The target is the fimbrial protein from Serratia.

Target sequence: MTPTSTTSCTINGGRQMNVDFGPITQDNFTTTVNSAMIKQSQHIDYHCEGSNASQDIAVRLVGNASGFSSEAIKTSNENIGIAMVYKGKIVKPNEMFNSKIVNGIGSDTLIFVPIKRAFL

Starting nanobody, numbered sequentially from its first residue: QVQLQESGGGLVQAGGSLRLSCAASGTTSSINVMGWYRQAPGKERELVAGIRSDGSTLYADSVKSRFTISRDNAKNTVYLQMNSLKPEDTAVYYCAADRSVYSPLDYWGQGTQVTVSS

The two are predicted to dock like this:
Amino acid sequence: MTPTSTTSCTINGGRQMNVDFGPITQDNFTTTVNSAMIKQSQHIDYHCEGSNASQDIAVRLVGNASGFSSEAIKTSNENIGIAMVYKGKIVKPNEMFNSKIVNGIGSDTLIFVPIKRAFL
Amino acid sequence: QVQLQESGGGLVQAGGSLRLSCAASGTTSSINVMGWYRQAPGKERELVAGIRSDGSTLYADSVKSRFTISRDNAKNTVYLQMNSLKPEDTAVYYCAADRSVYSPLDYWGQGTQVTVSS
């Protein structure tokens, strides 16, 4: 095997992550991330094939931006988007963040923030 | 390094009122949002009300118009005035504080029991 800079990794064992904000209606969502009072923290685990060494990895947030904010992933409700925050910074749809694994194992905490379309 | 202490819980008849208090101590200058959550036995914890440092508030739909959250910023204390209490409001009420939407860390109180009898 010649190119080893790309590590084969699985996030959360390949399981889909579900973020539940509880019994909160969109009336309580804000239009910007920095004003939000509702968020959910989620723990993720990486399992990667590789050496026992410390390794940098890039993790991409895959998804379509909402029609009203470049900072948020679109949802089935066109008036609601979900922003993701990593280590104090918004990770926009299709942007990456850098993390680290040791012995093929790593983890991160992600923050998900629902935002709503501003009135029209 | 924030500590939260709740008070004001207890037993009350349906239709009655209670006022909960939550005092924050420690490195309180970093607190942005304070609020109340509740958890009934066998159920997940749910947001009841929150207040941001600029005075903005939110309420769960089930308590809107009956509960009022307020904040004394000088004392880093929030209050939850609970009026027209119903048996379904019975739960352990937890105070919570949050420094930033960009941070995963939250601070939680020990909880105070509210019991509403019919």

Every structure and every binding effect described here was computed, and none was measured in a laboratory.

The first mutant carried S100Y. Ser100 sits in CDR3 of the nanobody, where its backbone made a hydrogen bond to the target's Lys39. The change leaves the backbone in place but swaps a very small side chain for a large aromatic one. Assessed with S100Y, the binder was predicted to underperform the starting design by a wide margin, so the start remained the best design so far. The model could not place Tyr100 with confidence, and no new contacts can be read from it. A likely reason is size: a bulky ring may not fit where serine did.

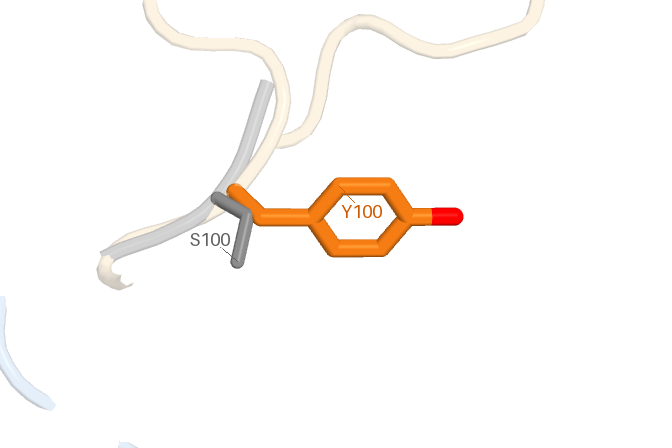
Close-up of S100Y, with the old side chain in gray and the new one in orange; target residues are shown in blue where they lie close enough to draw, and none does here. Here and below, any dashes link polar atoms that lie close in one sampled model; only those that persist from model to model count as bonds in the text.

The next mutant carried S103D, also in CDR3. Ser103, like Ser100, used its backbone to hydrogen-bond to the target's Lys39. S103D was annotated as affinity-enhancing by prediction, and the mutant became the best design so far. Asp103 kept the backbone hydrogen bond. Nearby, the binder's Asp98 now also packed against Lys39, while the binder's Val101 lost its contact with the target's Val113. The gain probably reflects charge, since a negative side chain was added close to a positively charged lysine.

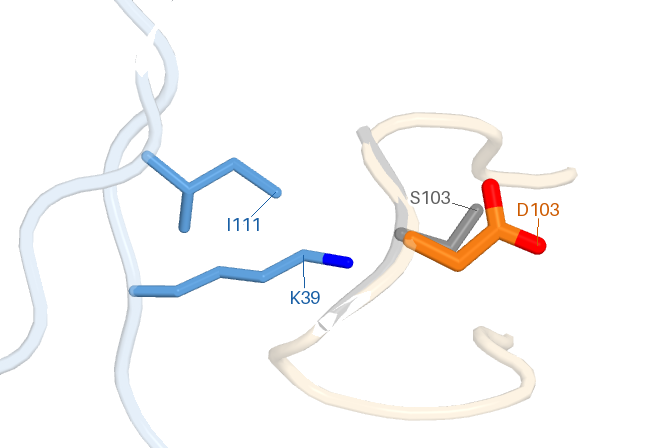
Close-up of S103D, with the target's Lys39 and Ile111.

Two changes in CDR2 were then made together, G50M and R52Y. Gly50 had only a marginal contact with the target's Met37. Arg52 did more: its side chain hydrogen-bonded to the backbone of the target's Ser35 and packed against Ser35 and Met37. As a result of G50M and R52Y, predicted affinity decreased sharply, and the pair was dropped. Neither new side chain could be placed confidently. The loss of arginine's hydrogen bond is a plausible cause, but this double mutant cannot divide the blame between the two positions.

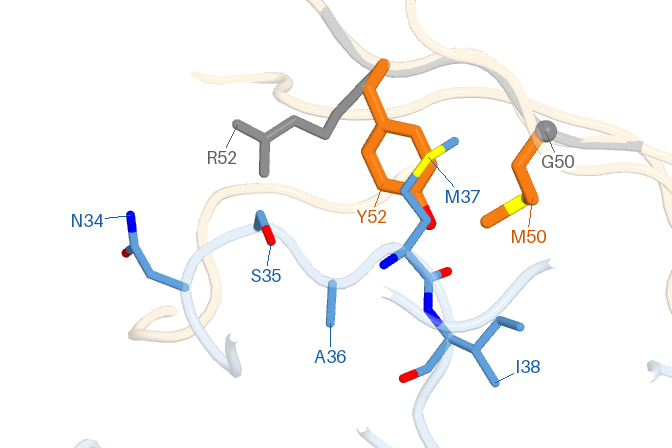
Close-up of G50M and R52Y, laid onto the earlier design's pose, with the target's Asn34, Ser35, Ala36, Met37 and Ile38.

R52Y was next made alone, with Gly50 left as it was. The residue being replaced was the same Arg52, with its side-chain hydrogen bond to the backbone of Ser35 and its packing on Ser35 and Met37. Assessed with R52Y, the binder was predicted to fall far short of the best design so far, which stayed unchanged. Tyr52 again had no reliable placement. The single change is therefore enough to produce a large predicted loss, probably because tyrosine lacks arginine's positive charge and long, flexible reach. Whether G50M added any harm of its own remains open.

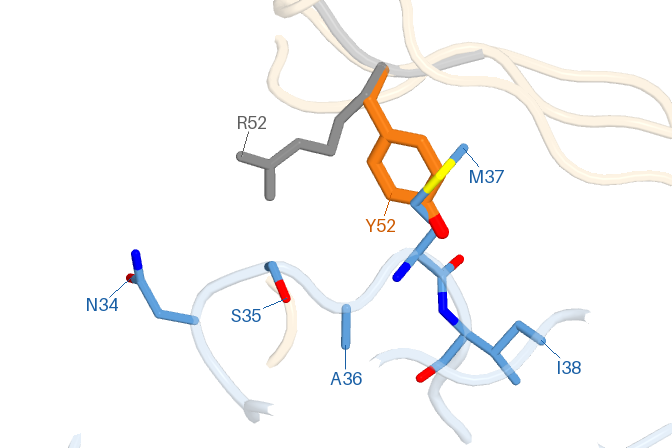
Close-up of R52Y, laid onto the earlier design's pose, with the target's Asn34, Ser35, Ala36, Met37 and Ile38.

The following mutant returned to Ser100 in CDR3 with S100D. The serine's backbone still hydrogen-bonded to the target's Lys39, and the change would put a negative charge near that lysine, much as S103D had done three positions along. S100D was annotated as affinity-lowering by prediction, and it was not kept. Asp100 could not be placed with confidence, so the contacts do not explain the loss. The comparison is still instructive: an acidic residue that seemed to help at 103 did not help at 100, so proximity to a lysine is not a sufficient guide.

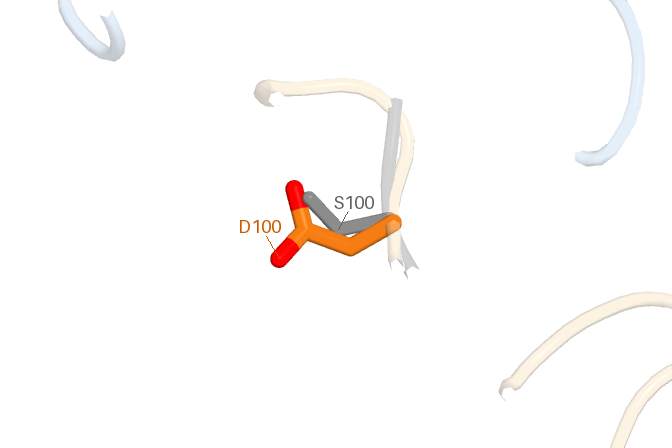
Close-up of S100D; no target residue lies close enough to be drawn.

Attention moved to CDR2 with L58Y. Leu58 packed against three residues of the target, Asn28, Met37 and Ile38, making it one of the more heavily engaged side chains in that loop. As a result of L58Y, predicted affinity decreased by a large amount, and Leu58 was retained. The model gave no dependable position for Tyr58. Tyrosine is larger than leucine and carries a polar hydroxyl, and either property could disturb a mostly hydrophobic contact.

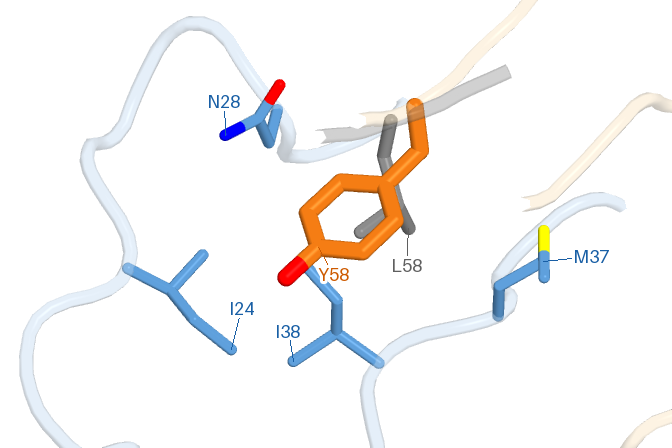
Close-up of L58Y, with the target's Ile24, Asn28, Met37 and Ile38.

Two positions earlier in the same loop, the next mutant carried S56R. Ser56 made only marginal contact with the target's Met37. The change replaces a short polar side chain with a long, positively charged one. Assessed with S56R, the binder was predicted to outperform the best design so far, and it took that place. Arg56 now packed properly against Met37. The simplest inference is that the longer side chain covers target surface that serine could not reach.

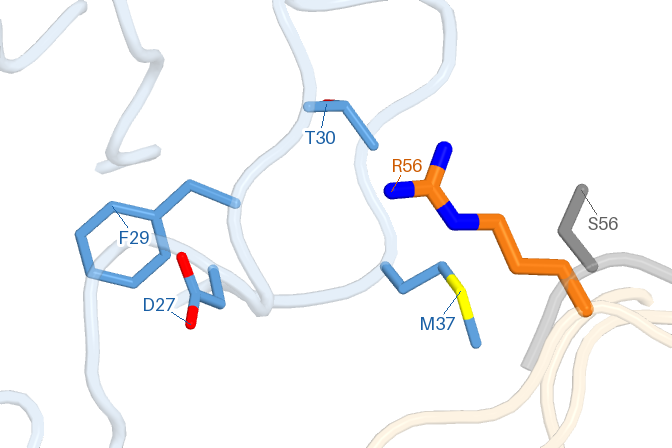
Close-up of S56R, with the target's Asp27, Phe29, Thr30 and Met37.

Y59L came next, at the end of CDR2. Tyr59 met the target through its backbone, which hydrogen-bonded to Asn28; no contact from its side chain was listed. Y59L was annotated as affinity-preserving by prediction, and with no gain to carry forward, Tyr59 stayed. Leu59 made the same backbone hydrogen bond to Asn28. That fits the outcome, because the change altered a side chain that seemed to contribute little while sparing the part of the residue that did the work.

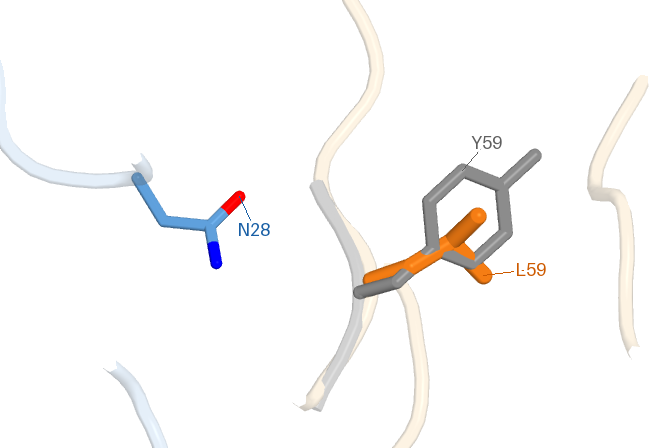
Close-up of Y59L, with the target's Asn28.

L58Y was then tried again, this time in a design that already held Asp103 and Arg56. Leu58 still packed against the target's Asn28, Met37 and Ile38. As a result of L58Y, predicted affinity decreased once more, a clear loss though not ranked as severely as before, and leucine was kept. Here Tyr58 could be placed. It packed on the same three residues and added a side-chain hydrogen bond to the backbone of Met37. An extra hydrogen bond thus did not rescue the change, perhaps because the larger, more polar side chain suits this spot less well than leucine.

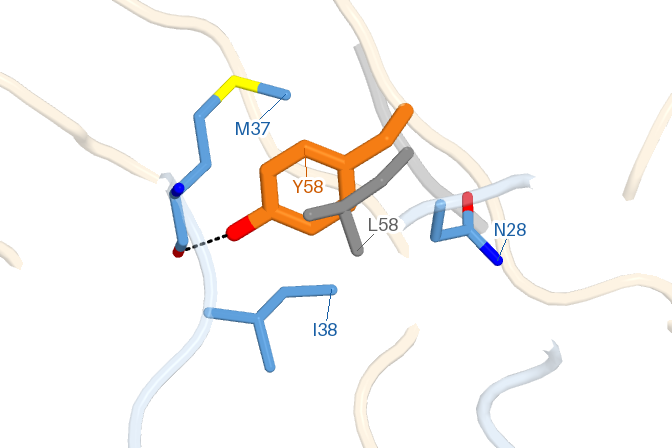
Close-up of L58Y in the later design, with the target's Asn28, Met37 and Ile38.

The next change, V33H, was in CDR1. The binder's Val33 (not to be confused with the target's own Val33) packed against the target's Met37. Histidine is larger than valine, and polar. Assessed with V33H, the binder was predicted to underperform the best design so far, and the valine stayed. His33 made only marginal contact with the target's Ala36 and Met37, although the binder's Val101 picked up some packing on Met37. The likely reason is polarity: histidine is a poorer partner than valine for a hydrophobic methionine.

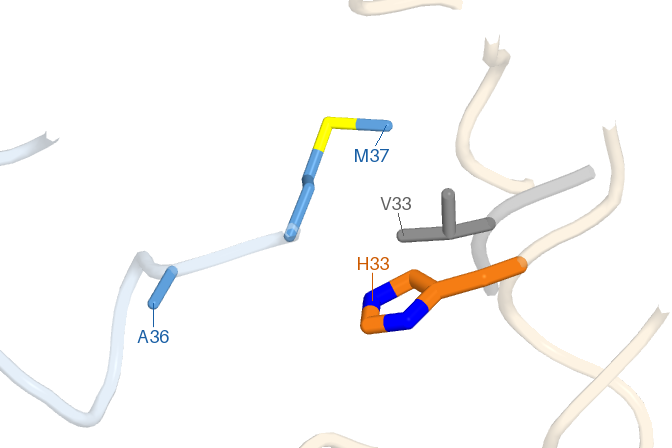
Close-up of V33H, with the target's Ala36 and Met37.

Two distant changes were combined in the next mutant, L58I in CDR2 and D106I in CDR3. Leu58 packed on the target's Asn28, Met37 and Ile38, while Asp106 formed a salt bridge with the target's Lys39. The first change keeps a hydrophobic side chain of the same size but a different shape; the second removes a charge. The pair L58I and D106I was annotated as affinity-enhancing by prediction, and both changes were carried forward. Ile58 kept all three contacts. Ile106 only grazed Lys39, and the packing of Asp98 on Lys39 and of Val101 on the target's Ala36 disappeared. The contact list, if anything, grew shorter, so it does not explain the gain, nor can the gain be assigned to either change.

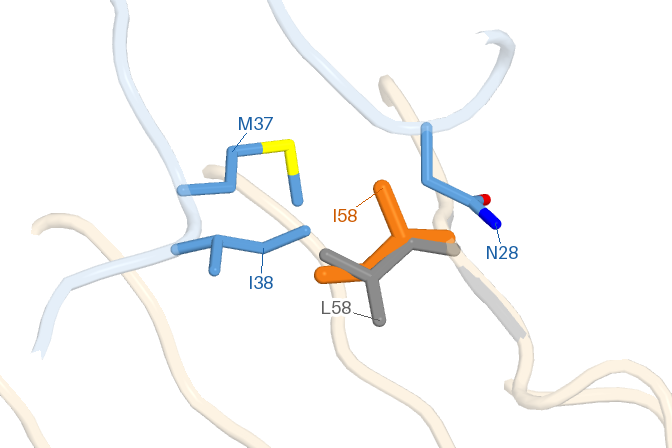
Close-up of L58I, one of the two changes in this mutant, with the target's Asn28, Met37 and Ile38.

P104Q followed, in CDR3. Pro104 packed against the target's Thr109 and Ile111. Glutamine is polar and flexible where proline is rigid and largely nonpolar. As a result of P104Q, predicted affinity decreased, and proline was retained. Gln104 packed on the same two residues, so the contacts alone do not account for the loss. Proline's rigidity may help hold the loop ready for binding.

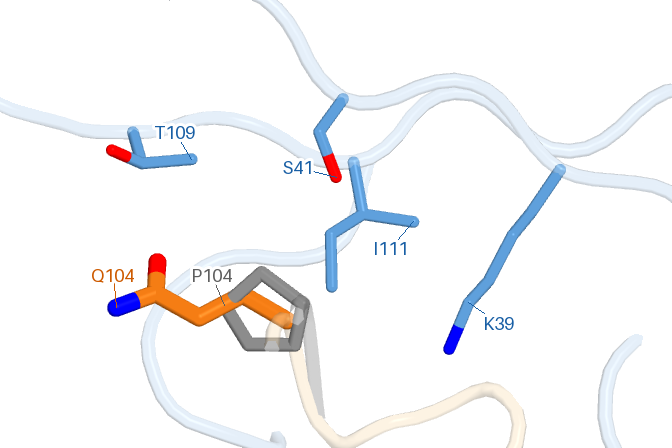
Close-up of P104Q, with the target's Lys39, Ser41, Thr109 and Ile111.

A third change at Ser100 was S100G, which removes the side chain altogether. The serine's backbone hydrogen bond to the target's Lys39 was still present beforehand. Assessed with S100G, the binder was predicted to do worse than the best design so far, and serine was kept. Gly100 preserved that hydrogen bond. Asp98 regained packing on Lys39 and Val101 on the target's Ala36, but the binder's Val33 lost its packing on Met37. Glycine's added flexibility may carry a cost, though the mixed contacts do not settle the matter.

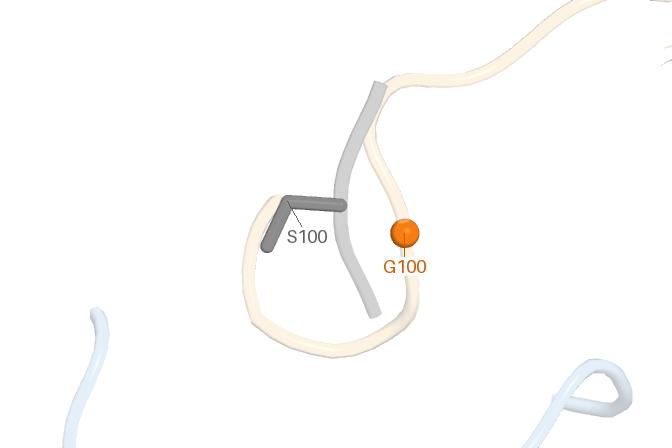
Close-up of S100G; no target residue lies close enough to be drawn.

The next mutant paired G50L with T57D in CDR2. Both Gly50 and Thr57 made only marginal contact with the target's Met37. The pair G50L and T57D was annotated as affinity-preserving by prediction, so the best design so far did not change. Leu50 now packed on Met37, while Asp57 still barely reached it. The added hydrophobic contact brought no net benefit, and whether the aspartate offset a gain from the leucine cannot be told from the pair.

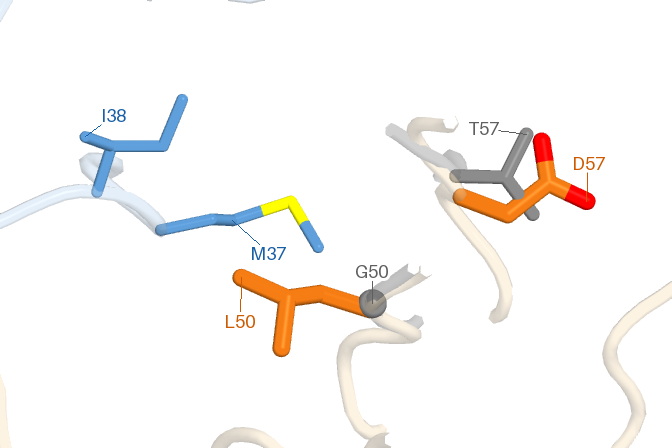
Close-up of G50L and T57D, with the target's Met37 and Ile38.

P104Q was then revisited together with Y102F. Tyr102 packed on the target's Val33, Asn34, Val85 and Gly88, and Pro104 on Thr109 and Ile111. Y102F removes only a hydroxyl group. As a result of Y102F and P104Q, predicted affinity decreased sharply, and neither change was kept. Phe102 held all of tyrosine's contacts and added Ile90, and Gln104 again packed on Thr109 and Ile111. P104Q alone had given a loss that was ranked less severely, against the same design, so Y102F probably added to the damage. That would suggest the tyrosine's hydroxyl matters, although no listed contact shows how.

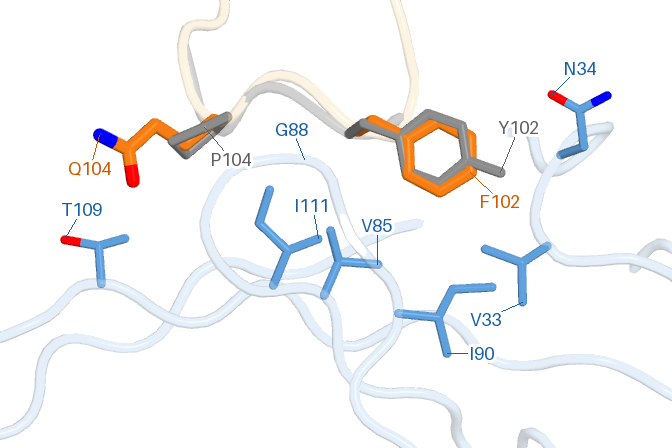
Close-up of Y102F and P104Q, with the target's Val33, Asn34, Val85, Gly88, Ile90, Thr109 and Ile111.

Another double mutant joined V33I in CDR1 to I58L in CDR2, the second change restoring the original leucine. The binder's Val33 packed on Met37, and Ile58 on Asn28, Met37 and Ile38. Assessed with V33I and I58L, the binder was predicted to underperform the best design so far by a wide margin, and both changes were dropped. Every one of those contacts survived, and Glu46 and Val101 even gained packing, on the target's Pro23 and Ala36 respectively. The contacts therefore do not explain the loss, and the two changes cannot be separated.

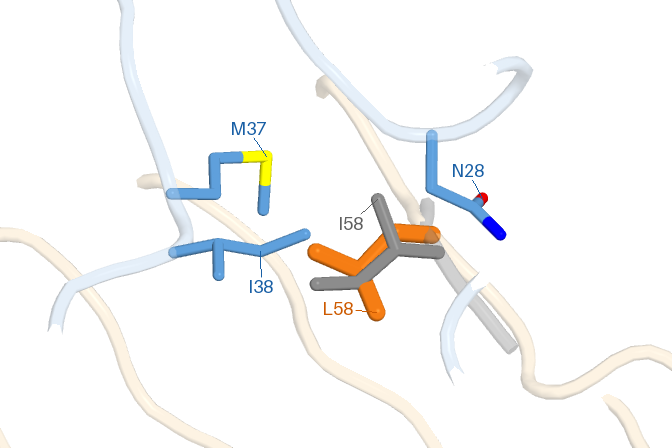
Close-up of I58L, one of the two changes in this mutant, with the target's Asn28, Met37 and Ile38.

V101Q was tried next, in the middle of CDR3. The binder's Val101 packed against the target's Val33, Lys39 and Val113. V101Q was annotated as strongly affinity-lowering by prediction, and valine was retained. Gln101 made a side-chain hydrogen bond to the backbone of the target's Ala36 and packed on Ala36 and Lys39, but it lost both target valines. A polar side chain is probably a poor replacement in a contact built largely on hydrophobic residues.

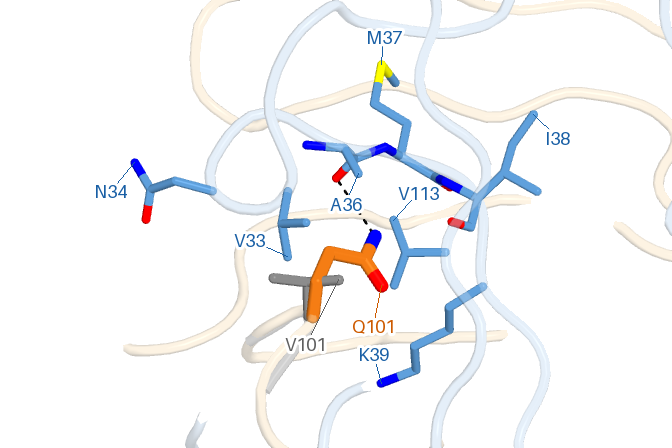
Close-up of V101Q, with the target's Val33, Asn34, Ala36, Met37, Ile38, Lys39 and Val113.

V101L tested a larger hydrophobic side chain at the same position, where valine still packed on the target's Val33, Lys39 and Val113. As a result of V101L, predicted affinity decreased sharply, and the design was left as it was. Leu101 kept all three contacts, added packing on Ala36 and gained a backbone hydrogen bond to Lys39. However, the neighboring Tyr102 lost its packing on the target's Val33 and Asn34. The extra bulk may have pushed the tyrosine out of place.

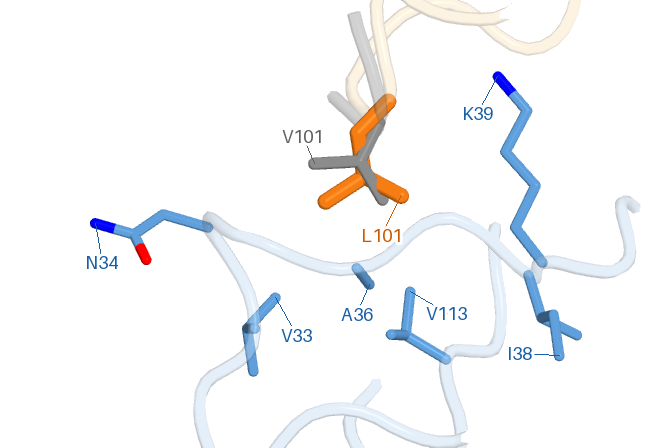
Close-up of V101L, with the target's Val33, Asn34, Ala36, Ile38, Lys39 and Val113.

The overall best design was therefore the one carrying S103D, S56R, L58I and D106I, predicted to bind far better than the start.

Final nanobody: QVQLQESGGGLVQAGGSLRLSCAASGTTSSINVMGWYRQAPGKERELVAGIRSDGRTIYADSVKSRFTISRDNAKNTVYLQMNSLKPEDTAVYYCAADRSVYDPLIYWGQGTQVTVSS

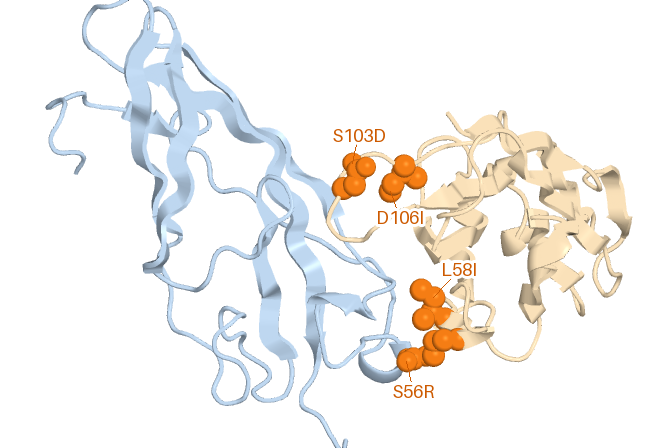
The whole final complex, with the target in pale blue, the binder in pale orange and the side chains that differ from the start as orange spheres.

What the predictions favor for this target is a close-fitting CDR3 supported by a mixed CDR2. In CDR3, position 101 favors valine: polar glutamine and larger leucine both brought large predicted losses. Position 102 favors an aromatic side chain, and probably tyrosine itself, though phenylalanine was tried only alongside P104Q. Position 104 favors proline. Position 100 favors serine, since tyrosine, aspartate and glycine all fared worse. Aspartate is favored at 103, near the target's Lys39, but not at 100, so negative charge has to be placed with care. The salt bridge from Asp106 to that lysine appears dispensable, as the design improved when it was lost, albeit with L58I present.

In CDR2, arginine is favored at 52, where it hydrogen-bonds to the backbone of Ser35, and at 56, where it covers Met37 and, in the final model, also hydrogen-bonds to the backbone of Asp27. Position 58 calls for a compact hydrophobic residue. Tyrosine was worse there twice, while isoleucine's edge over leucine rests only on paired changes. Position 59 tolerates a swap of side chain because its contact comes from the backbone. In CDR1, valine at 33 is favored over histidine against Met37, with isoleucine unresolved.

The main things to avoid are bulk or polarity in snug hydrophobic spots, and the assumption that more contacts mean tighter binding: several mutants kept or gained contacts and were still predicted to bind less well.